# Nanobody variants against a Helicobacter alpha-1,2-fucosyltransferase

The target was a Helicobacter alpha-1,2-fucosyltransferase, an enzyme that adds fucose to sugar chains. Its binding site spanned helices and loops, with tryptophans and isoleucines alongside polar and charged residues.

Target sequence: MLNSKESTFLHIRRGDYLEGNWELGITYYRRALKELLKRVENPSIFVFCVDKDFARSFDIGYPVKIVQSDYSLHYEDMILMMHCKNAIIANSTYSWWAAYLNSNPHKLIIAPSPWIHSIQGSDNIIPESWIKVRSQK

Starting nanobody (VHH) sequence: ELQLVESGGGLVQAGGSLTVSCAASGFTFRFSIMHWSRQAPGKERELVATIITERRYAYADTVKGRFTISRDNAKNTLYLQMNSLKPEDTAMYYCARQSEDGDELDYWGQGTQVTVSG

In silico complex, binder last:
């Protein structure tokens, strides 16, 4: 994983994509992948999701590897994510901190915008250096 | 046990100011995205403000420029300073935590009432 070319974590929140302020569907991830591929050649994409069956059905049109992790040790997943070179994050506390704490000085972080659908200014949560991709359907 | 306890609500005149606070316990507060929401009688609950770090926060348009969200991570306390209050701001104000997976607000306080007269 960490030795992979342009290692990139992709975080999917739980397998539900409930409607509401934080809804995030496959079209966001496809848009995020498109932005990544404009800037990064042949990235290795590692998917982190608590619902592994949902993650296996998730087709963004690019090869991914679903990370198998010990569900009792979720901070080990964050350590792996922090050491990836790039990230496609969800509008999630978990992946936001994993990306923020990532020490790669050339990291490319793609984040959903708006962060909260009902709050137009919620993009202030997203650091200016991160690439914003439309979160709405 | 996770707890969110709001306080500081009350009656205030239009144009006045009020600060409400939320004491948090039972989770790692400093890494949590925190929110203030409000609900007026007969209306849907509305997200008012959100904060992830001392410098990363956002406001609903209806309160932008008048309200300030802040946090004290040493005291595990969330604040909402409300200035230039209007009768439309009358509501029950709730402190809420965003779930660790980022799906929804997963824990709420019991709320503190803010009533703006005039």
């Amino acid at each position: 994983m960490l030795n992979s070319k342009e290692s990139t974590f992709l975080h999917i929140r739980r397998g539900d994509y409930l409607e509401g302020n934080w809804e995030l569907g496959i079209t966001y991830y496809r848009r995020a992948l498109k932005e990544l591929l404009k800037r990064v050649e042949n990235p290795s994409i590692f998917v982190f999701c608590v619902d592994k069956d949902f993650a296996r059905s998730f087709d963004i049109g690019y090869p991914v590897k679903i990370v198998q992790s010990d569900y009792s040790l979720h901070y080990e997943d964050m350590i792996l994510m922090m050491h990836c070179k790039n990230a496609i994050i969800a509008n999630s506390t978990y992946s936001w901190w994993a990306a923020y704490l990532n020490s790669n000085p050339h990291k490319l972080i793609i984040a959903p915008s708006p962060w909260i659908h009902s709050i137009q200014g919620s993009d202030n949560i997203i650091p200016e250096s991160w690439i914003k991709v439309r979160s709405q359907k | 046990e996770l707890q969110l306890v709001e306080s500081g609500g009350g009656l205030v005149q239009a144009g006045g100011s009020l600060t409400v606070s939320c004491a948090a316990s039972g989770f790692t507060f400093r890494f949590s995205i925190m929110h203030w929401s409000r609900q007026a009688p007969g209306k849907e609950r509305e997200l008012v403000a959100t904060i992830i770090t001392e410098r990363r926060y956002a406001y609903a348009d209806t309160v932008k420029g008048r309200f300030t969200i802040s946090r004290d991570n040493a005291k595990n306390t969330l604040y909402l300073q409300m200035n230039s209050l209007k009768p439309e701001d009358t509501a029950m104000y709730y402190c809420a935590r965003q779930s660790e997976d980022g799906d929804e607000l997963d824990y709420w306080g019991q709320g503190t009432q803010v009533t703006v007269s005039g």

All structures and binding outcomes here were computed, not measured. Numbering is sequential along each chain and follows no antibody scheme. Each mutant was made from, and compared with, the best design so far, called the incumbent.

Mutant 1. The substitution was Thr50 to Asn in CDR2, where the threonine lay against the target's Ile116 and Ile125. The predicted outcome was a large loss of binding, and the starting design stayed. No reliable pose emerged. Probably a polar amide suited the two isoleucines less well than threonine's compact, methyl-bearing side chain.

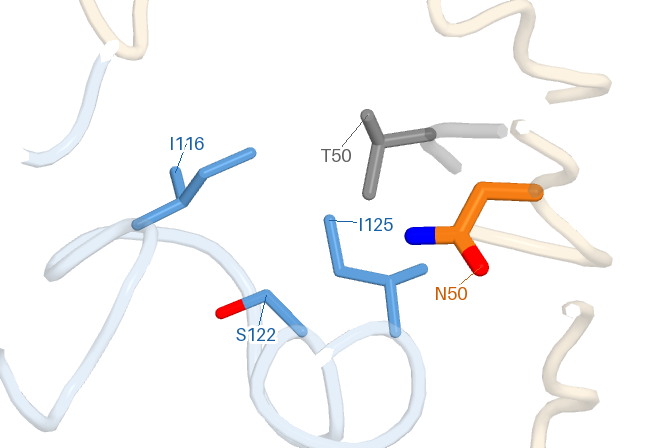
Thr50 to Asn, with the old side chain gray, the new one orange, and target residues Ile116, Ser122 and Ile125 blue. Each close-up shows one of several predicted models, with close polar atoms joined by dashes; the discussion ignores those that don't recur across predictions.

Mutant 2. Phe31 to Tyr in CDR1 came with Arg56 to Phe in CDR2. Phe31 had rested on the target's Trp97 and made a backbone hydrogen bond to it, while Arg56 lay across the target's Trp96, Ile125 and Pro127. With both substitutions, engagement was predicted to be impaired, and neither was kept. The mutant could not be placed with confidence, so contacts did not explain the loss.

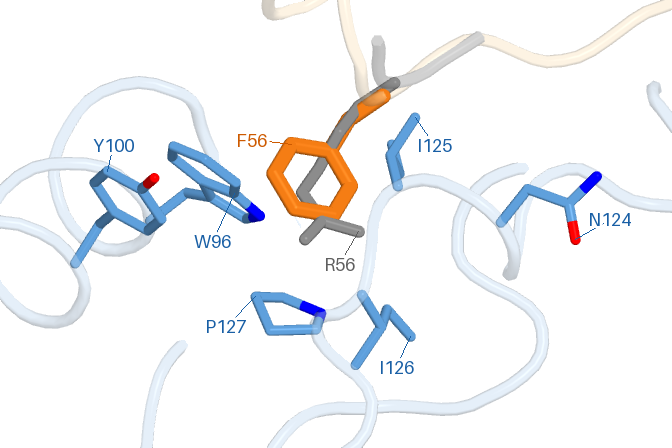
Arg56 to Phe near target residues Trp96, Tyr100, Ile125 and Pro127.

Mutant 3. Ser32 to Gln in CDR1 was paired with Gly102 to Ala in CDR3. Ser32 had grazed the target's Thr93, and the backbone of Gly102 had hydrogen-bonded to the target's Arg13. The variant showed improved predicted binding and became the incumbent. Both contacts persisted. In addition, binder Ile33 reached target Trp115, and binder Gln98 met target Arg13 and hydrogen-bonded to the backbone of target Thr93. Alanine may have steadied CDR3 by restricting its backbone, though neither substitution was tested alone.

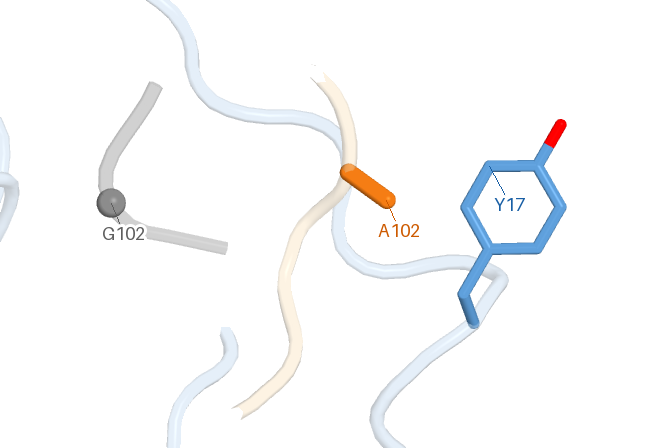
Gly102 to Ala near target Tyr17, with the earlier binder superimposed on the mutant's pose.

Mutant 4. Tyr57 to Leu in CDR2 accompanied Asp101 to Tyr in CDR3. Tyr57 had made a backbone hydrogen bond to the target's Asn124, while Asp101 had no stable contact in the incumbent. This form was modelled to grip about as tightly and was not adopted. Leu57 kept the bond, and Tyr101 met the target's Leu73, His74 and Tyr94, hydrogen-bonding to the Leu73 backbone. The backbone of binder Arg55 also bonded to Asn124. However, binder Thr53 left target Trp97 and binder Glu100 left Tyr94, so gains and losses may have cancelled.

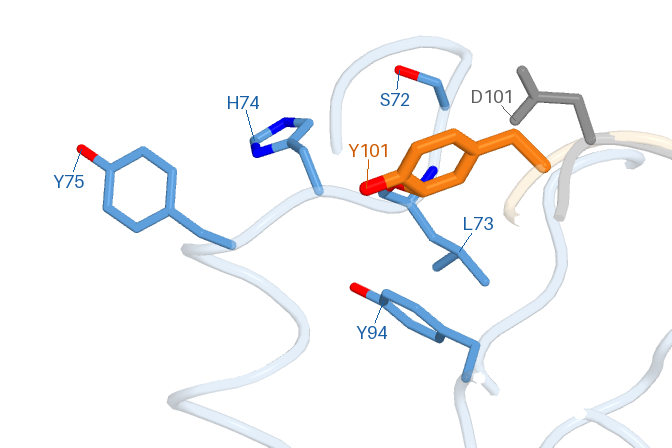
Asp101 to Tyr near target residues Leu73, His74 and Tyr94.

Mutant 5. The lone substitution was Arg56 to Ile. Besides covering the target's Trp96, Ile125 and Pro127, the arginine now hydrogen-bonded to the target backbone at Asn124 and Ile126 and formed a salt bridge with its Glu128. The computed outcome was a large loss of binding, and the arginine stayed. There was no trustworthy pose, but a short, branched hydrocarbon presumably lacked both the reach and the hydrogen-bond donors needed here.

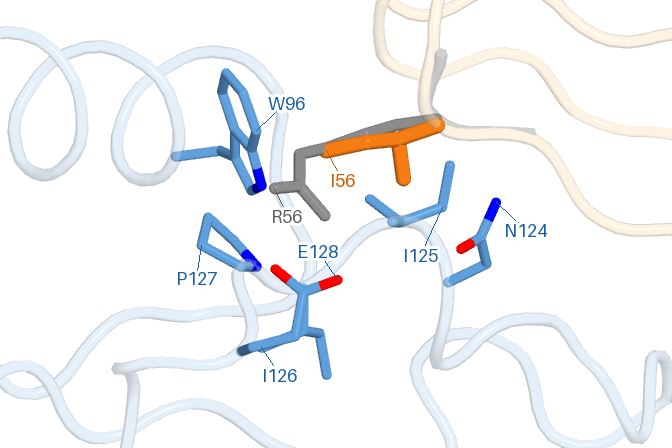
Arg56 to Ile, overlaid on the incumbent's pose, near target residues Trp96, Asn124, Ile125 and Glu128.

Mutant 6. Ile33 to Met in CDR1 came with Gln98 to Asn in CDR3. Ile33 had touched the target's Thr93 and Trp115, with a backbone hydrogen bond to Thr93. Gln98 had lain against the target's Arg13 and Ser92 and hydrogen-bonded to its Asn91 and Thr93. Once the binder took on this pair, its predicted engagement was enhanced, and both were carried forward. Met33 kept the Trp115 contact, while Asn98 only brushed the target's Trp22 and Thr93. Flexible methionine may have fitted the tryptophan better, but the sparser contacts did not explain the gain.

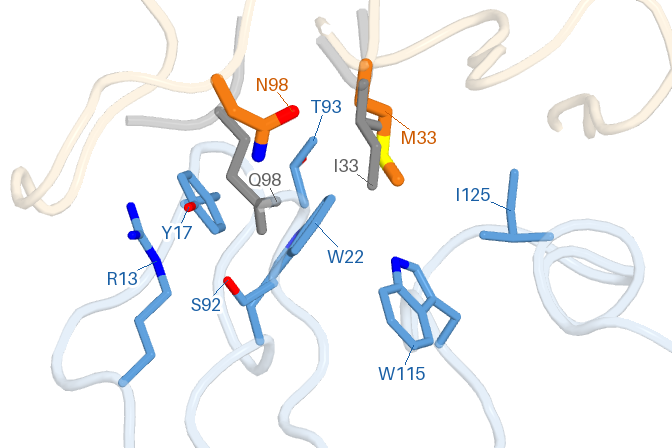
Gln98 to Asn and Ile33 to Met among target residues Arg13, Trp22, Thr93 and Trp115.

Mutant 7. Ala58 to Pro in CDR2 was combined with Tyr107 to Phe in CDR3. Ala58 had sat against the target's Ser122, and Tyr107 had no lasting contact. The variant showed greatly reduced predicted binding and was set aside. No dependable pose was found. Proline, which constrains the backbone and removes its amide hydrogen, may have distorted the end of CDR2, although its effect was not isolated.

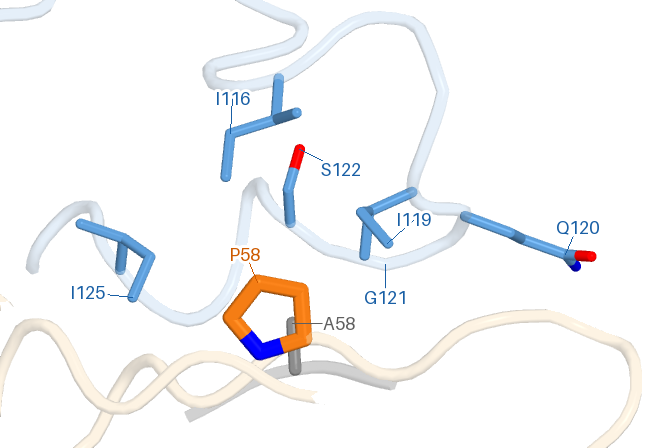
Ala58 to Pro, overlaid on the incumbent's pose, near target residues Ile119, Gly121 and Ser122.

Mutant 8. Ile52 to Thr and Arg56 to Phe both fell in CDR2. Ile52 had nestled among the target's Trp96, Trp97 and Ile125, and Arg56 still had its packing and its links to the target's Asn124 and Glu128. This form was predicted to grip far less tightly and was dropped. Thr52 retained only Trp96. Phe56 kept the arginine's packing and added target Tyr100, but made neither polar link. Binder Tyr57 lost its bond to Asn124, while binder Thr50 gained Ile125. The added packing apparently could not repay the lost hydrophobic and polar contacts.

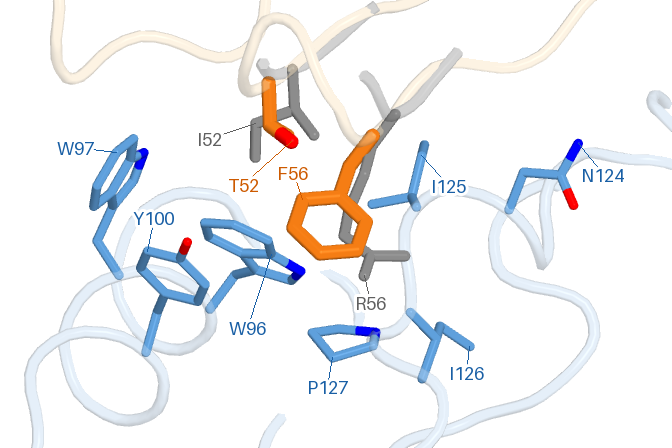
Arg56 to Phe and Ile52 to Thr near target residues Trp96, Trp97, Tyr100 and Ile125.

Mutant 9. Met33 to Val and Asn98 to Asp replaced, respectively, a residue resting on the target's Trp115 and one skimming its Trp22 and Thr93. The predicted outcome was a large loss of binding, leaving the incumbent in place. The pose was too uncertain to read. Valine may have been too short for the tryptophan, or aspartate's charge may have been costly at the interface.

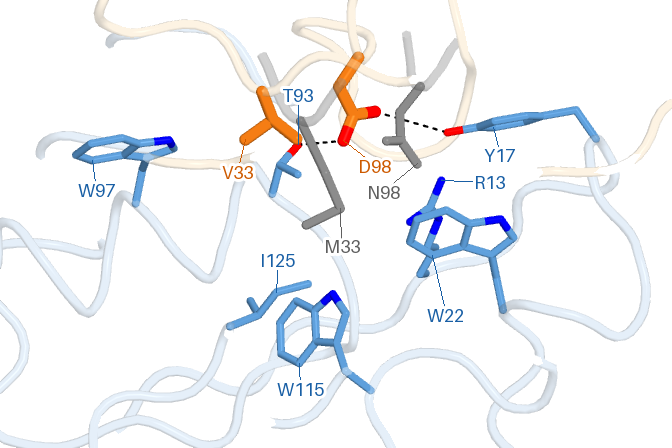
Asn98 to Asp and Met33 to Val among target residues Arg13, Trp22, Thr93 and Trp115.

Mutant 10. Ala58 to Trp and Tyr107 to Val changed the alanine beside the target's Ser122 and a tyrosine with no regular partner. With these substitutions, engagement was expected to be impaired, and they were not kept. Trp58 spread over the target's Ile116, Ile119, Gly121 and Ser122, while Val107 found no stable contact. The binder shifted, and its Thr50 lost Ile116, suggesting that the bulky ring gained contacts at the expense of the existing fit.

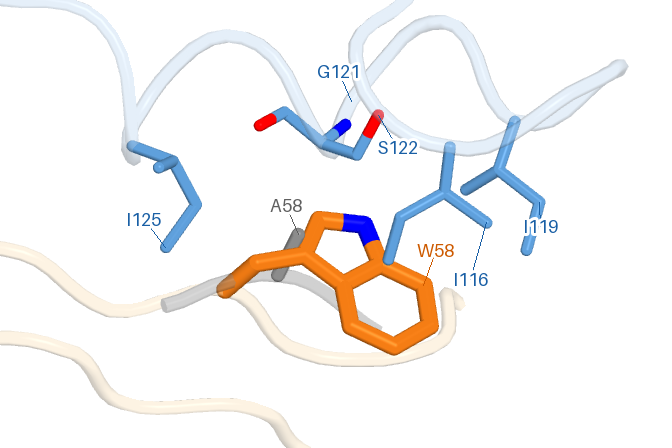
Ala58 to Trp near target residues Ile116, Ile119, Gly121 and Ser122.

Mutant 11. Arg55 to Asn joined Ala58 to Arg in CDR2. Arg55 had only grazed the target's Asn124, and Ala58 had abutted its Ser122. The variant showed sharply reduced computed binding and was discarded. It gave no convincing pose. Crowding at position 58 would fit the tryptophan result, but the change at 55 could also have contributed.

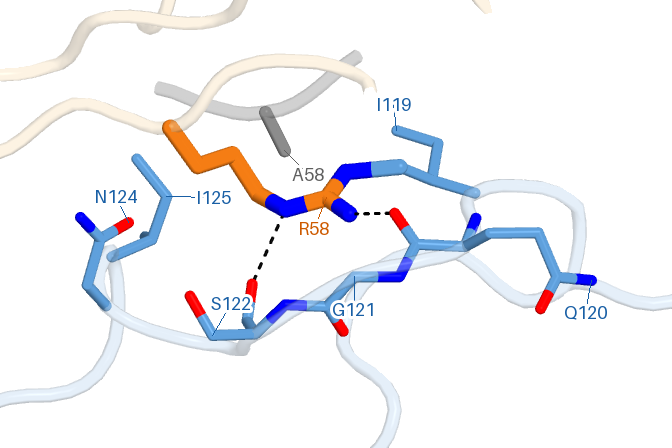
Ala58 to Arg near target residues Ile119, Ser122 and Asn124.

Mutant 12. Tyr57 to Lys altered the residue whose backbone bonded to the target's Asn124. This form was modelled to grip about as tightly, so the tyrosine remained. Lys57 only lightly touched the target's Asn124 and Ile125. The binder's framework Leu47 gained target Trp22, while its Thr53 lost target Trp96. Together with the earlier leucine, this suggested that the side chain at 57 mattered little.

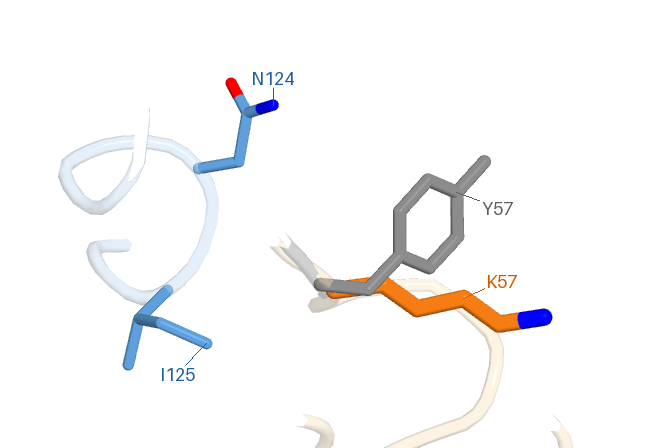
Tyr57 to Lys near target residues Asn124 and Ile125.

Mutant 13. Arg56 to Glu reversed the charge of the residue that covered the target's Trp96, Ile125 and Pro127 and bonded to its Asn124 and Glu128. The predicted outcome was a large loss of binding, and the incumbent stood. The pose moved, and Glu56 held only Trp96 and Ile125. A carboxylate could not donate arginine's hydrogen bond and was probably repelled by Glu128.

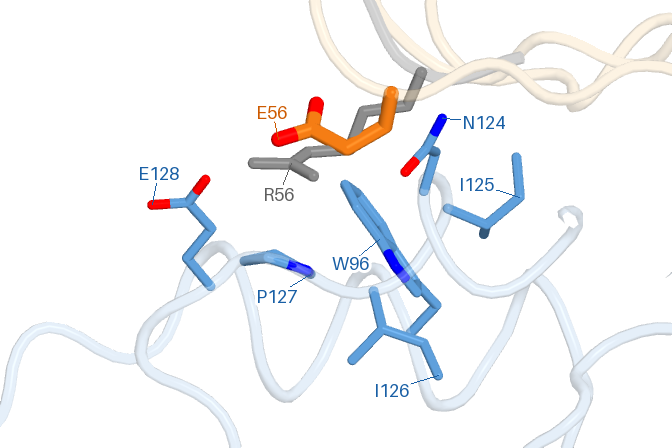
Arg56 to Glu near target residues Trp96, Ile125, Pro127 and Glu128.

Mutant 14. Glu104 to Asp shortened a CDR3 side chain that had just reached the target's Tyr17 and Leu18. When the binder took on this substitution, predicted engagement was enhanced, and the mutant became the incumbent. Asp104 had no consistent contact, but neighbouring Leu105 settled against the target's Trp22. The benefit may have been indirect, with the shorter acid letting the loop seat its leucine.

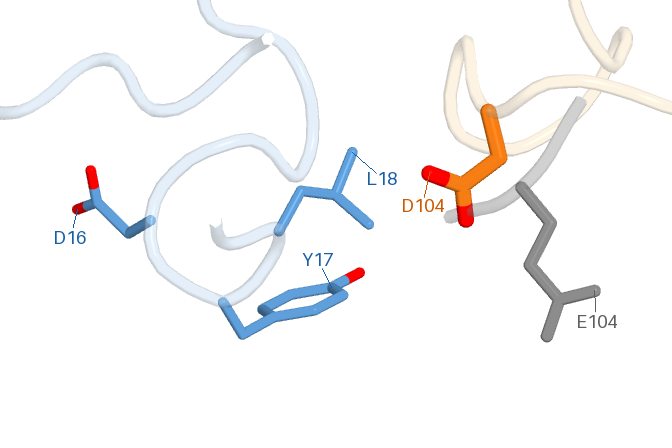
Glu104 to Asp near target residues Asp16, Tyr17 and Leu18.

Mutant 15. Arg56 to Lys exchanged one positive side chain for another. In this incumbent, the arginine lay on the target's Trp96, Ile125 and Pro127 and bonded to its Asn124 backbone, without the salt bridge. The variant showed reduced predicted binding and was not retained. Lys56 touched only Ile125. Charge alone seemed insufficient, probably because arginine's flat guanidinium group could pack and hydrogen-bond at once.

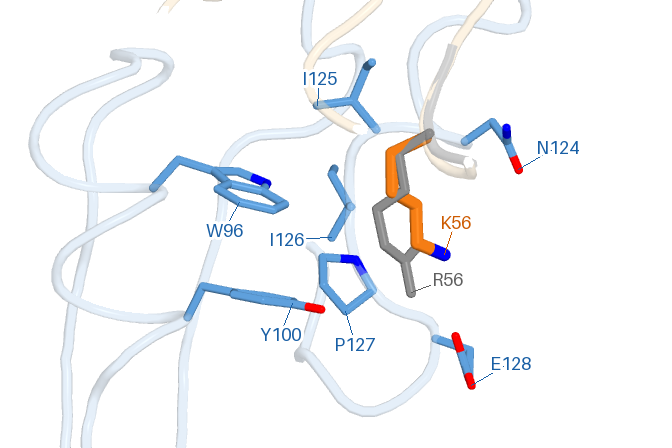
Arg56 to Lys near target residues Trp96, Asn124, Ile125 and Pro127.

The best design overall was mutant 14, carrying Ser32 to Gln, Ile33 to Met, Gln98 to Asn, Gly102 to Ala and Glu104 to Asp. It was predicted to bind far better than the start, with moderate confidence in the modelled interface.

Final sequence: ELQLVESGGGLVQAGGSLTVSCAASGFTFRFQMMHWSRQAPGKERELVATIITERRYAYADTVKGRFTISRDNAKNTLYLQMNSLKPEDTAMYYCARNSEDADDLDYWGQGTQVTVSG

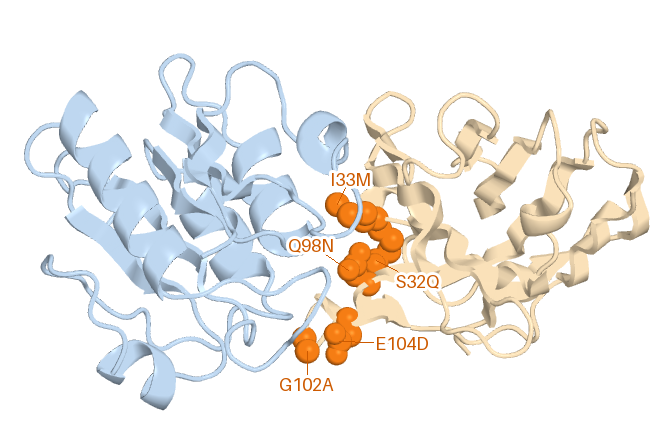
The final complex, with the target pale blue, the binder pale orange, and side chains that differ from the start as orange spheres.

The predictions favored a binder whose CDR2 covered the target's hydrophobic patch: compact Thr50 against Ile116 and Ile125, nonpolar Ile52 and neighbouring Thr53 against Trp96 and Trp97, and Arg56 providing both packing and a hydrogen bond to the target backbone. Around these, the binder's hydrophobic Phe31, Met33 and Leu105 met the target's Trp97, Trp115 and Trp22, respectively. Aspartate was preferred at binder position 104, while Gln32 with Ala102, and Met33 with Asn98, were supported only as pairs. Position 57 tolerated quite different side chains. The predictions disfavored an amide at 50, every tested replacement of Arg56 and, on the evidence of paired substitutions only, threonine at 52, valine at 33 with aspartate at 98, and proline or bulky residues at 58.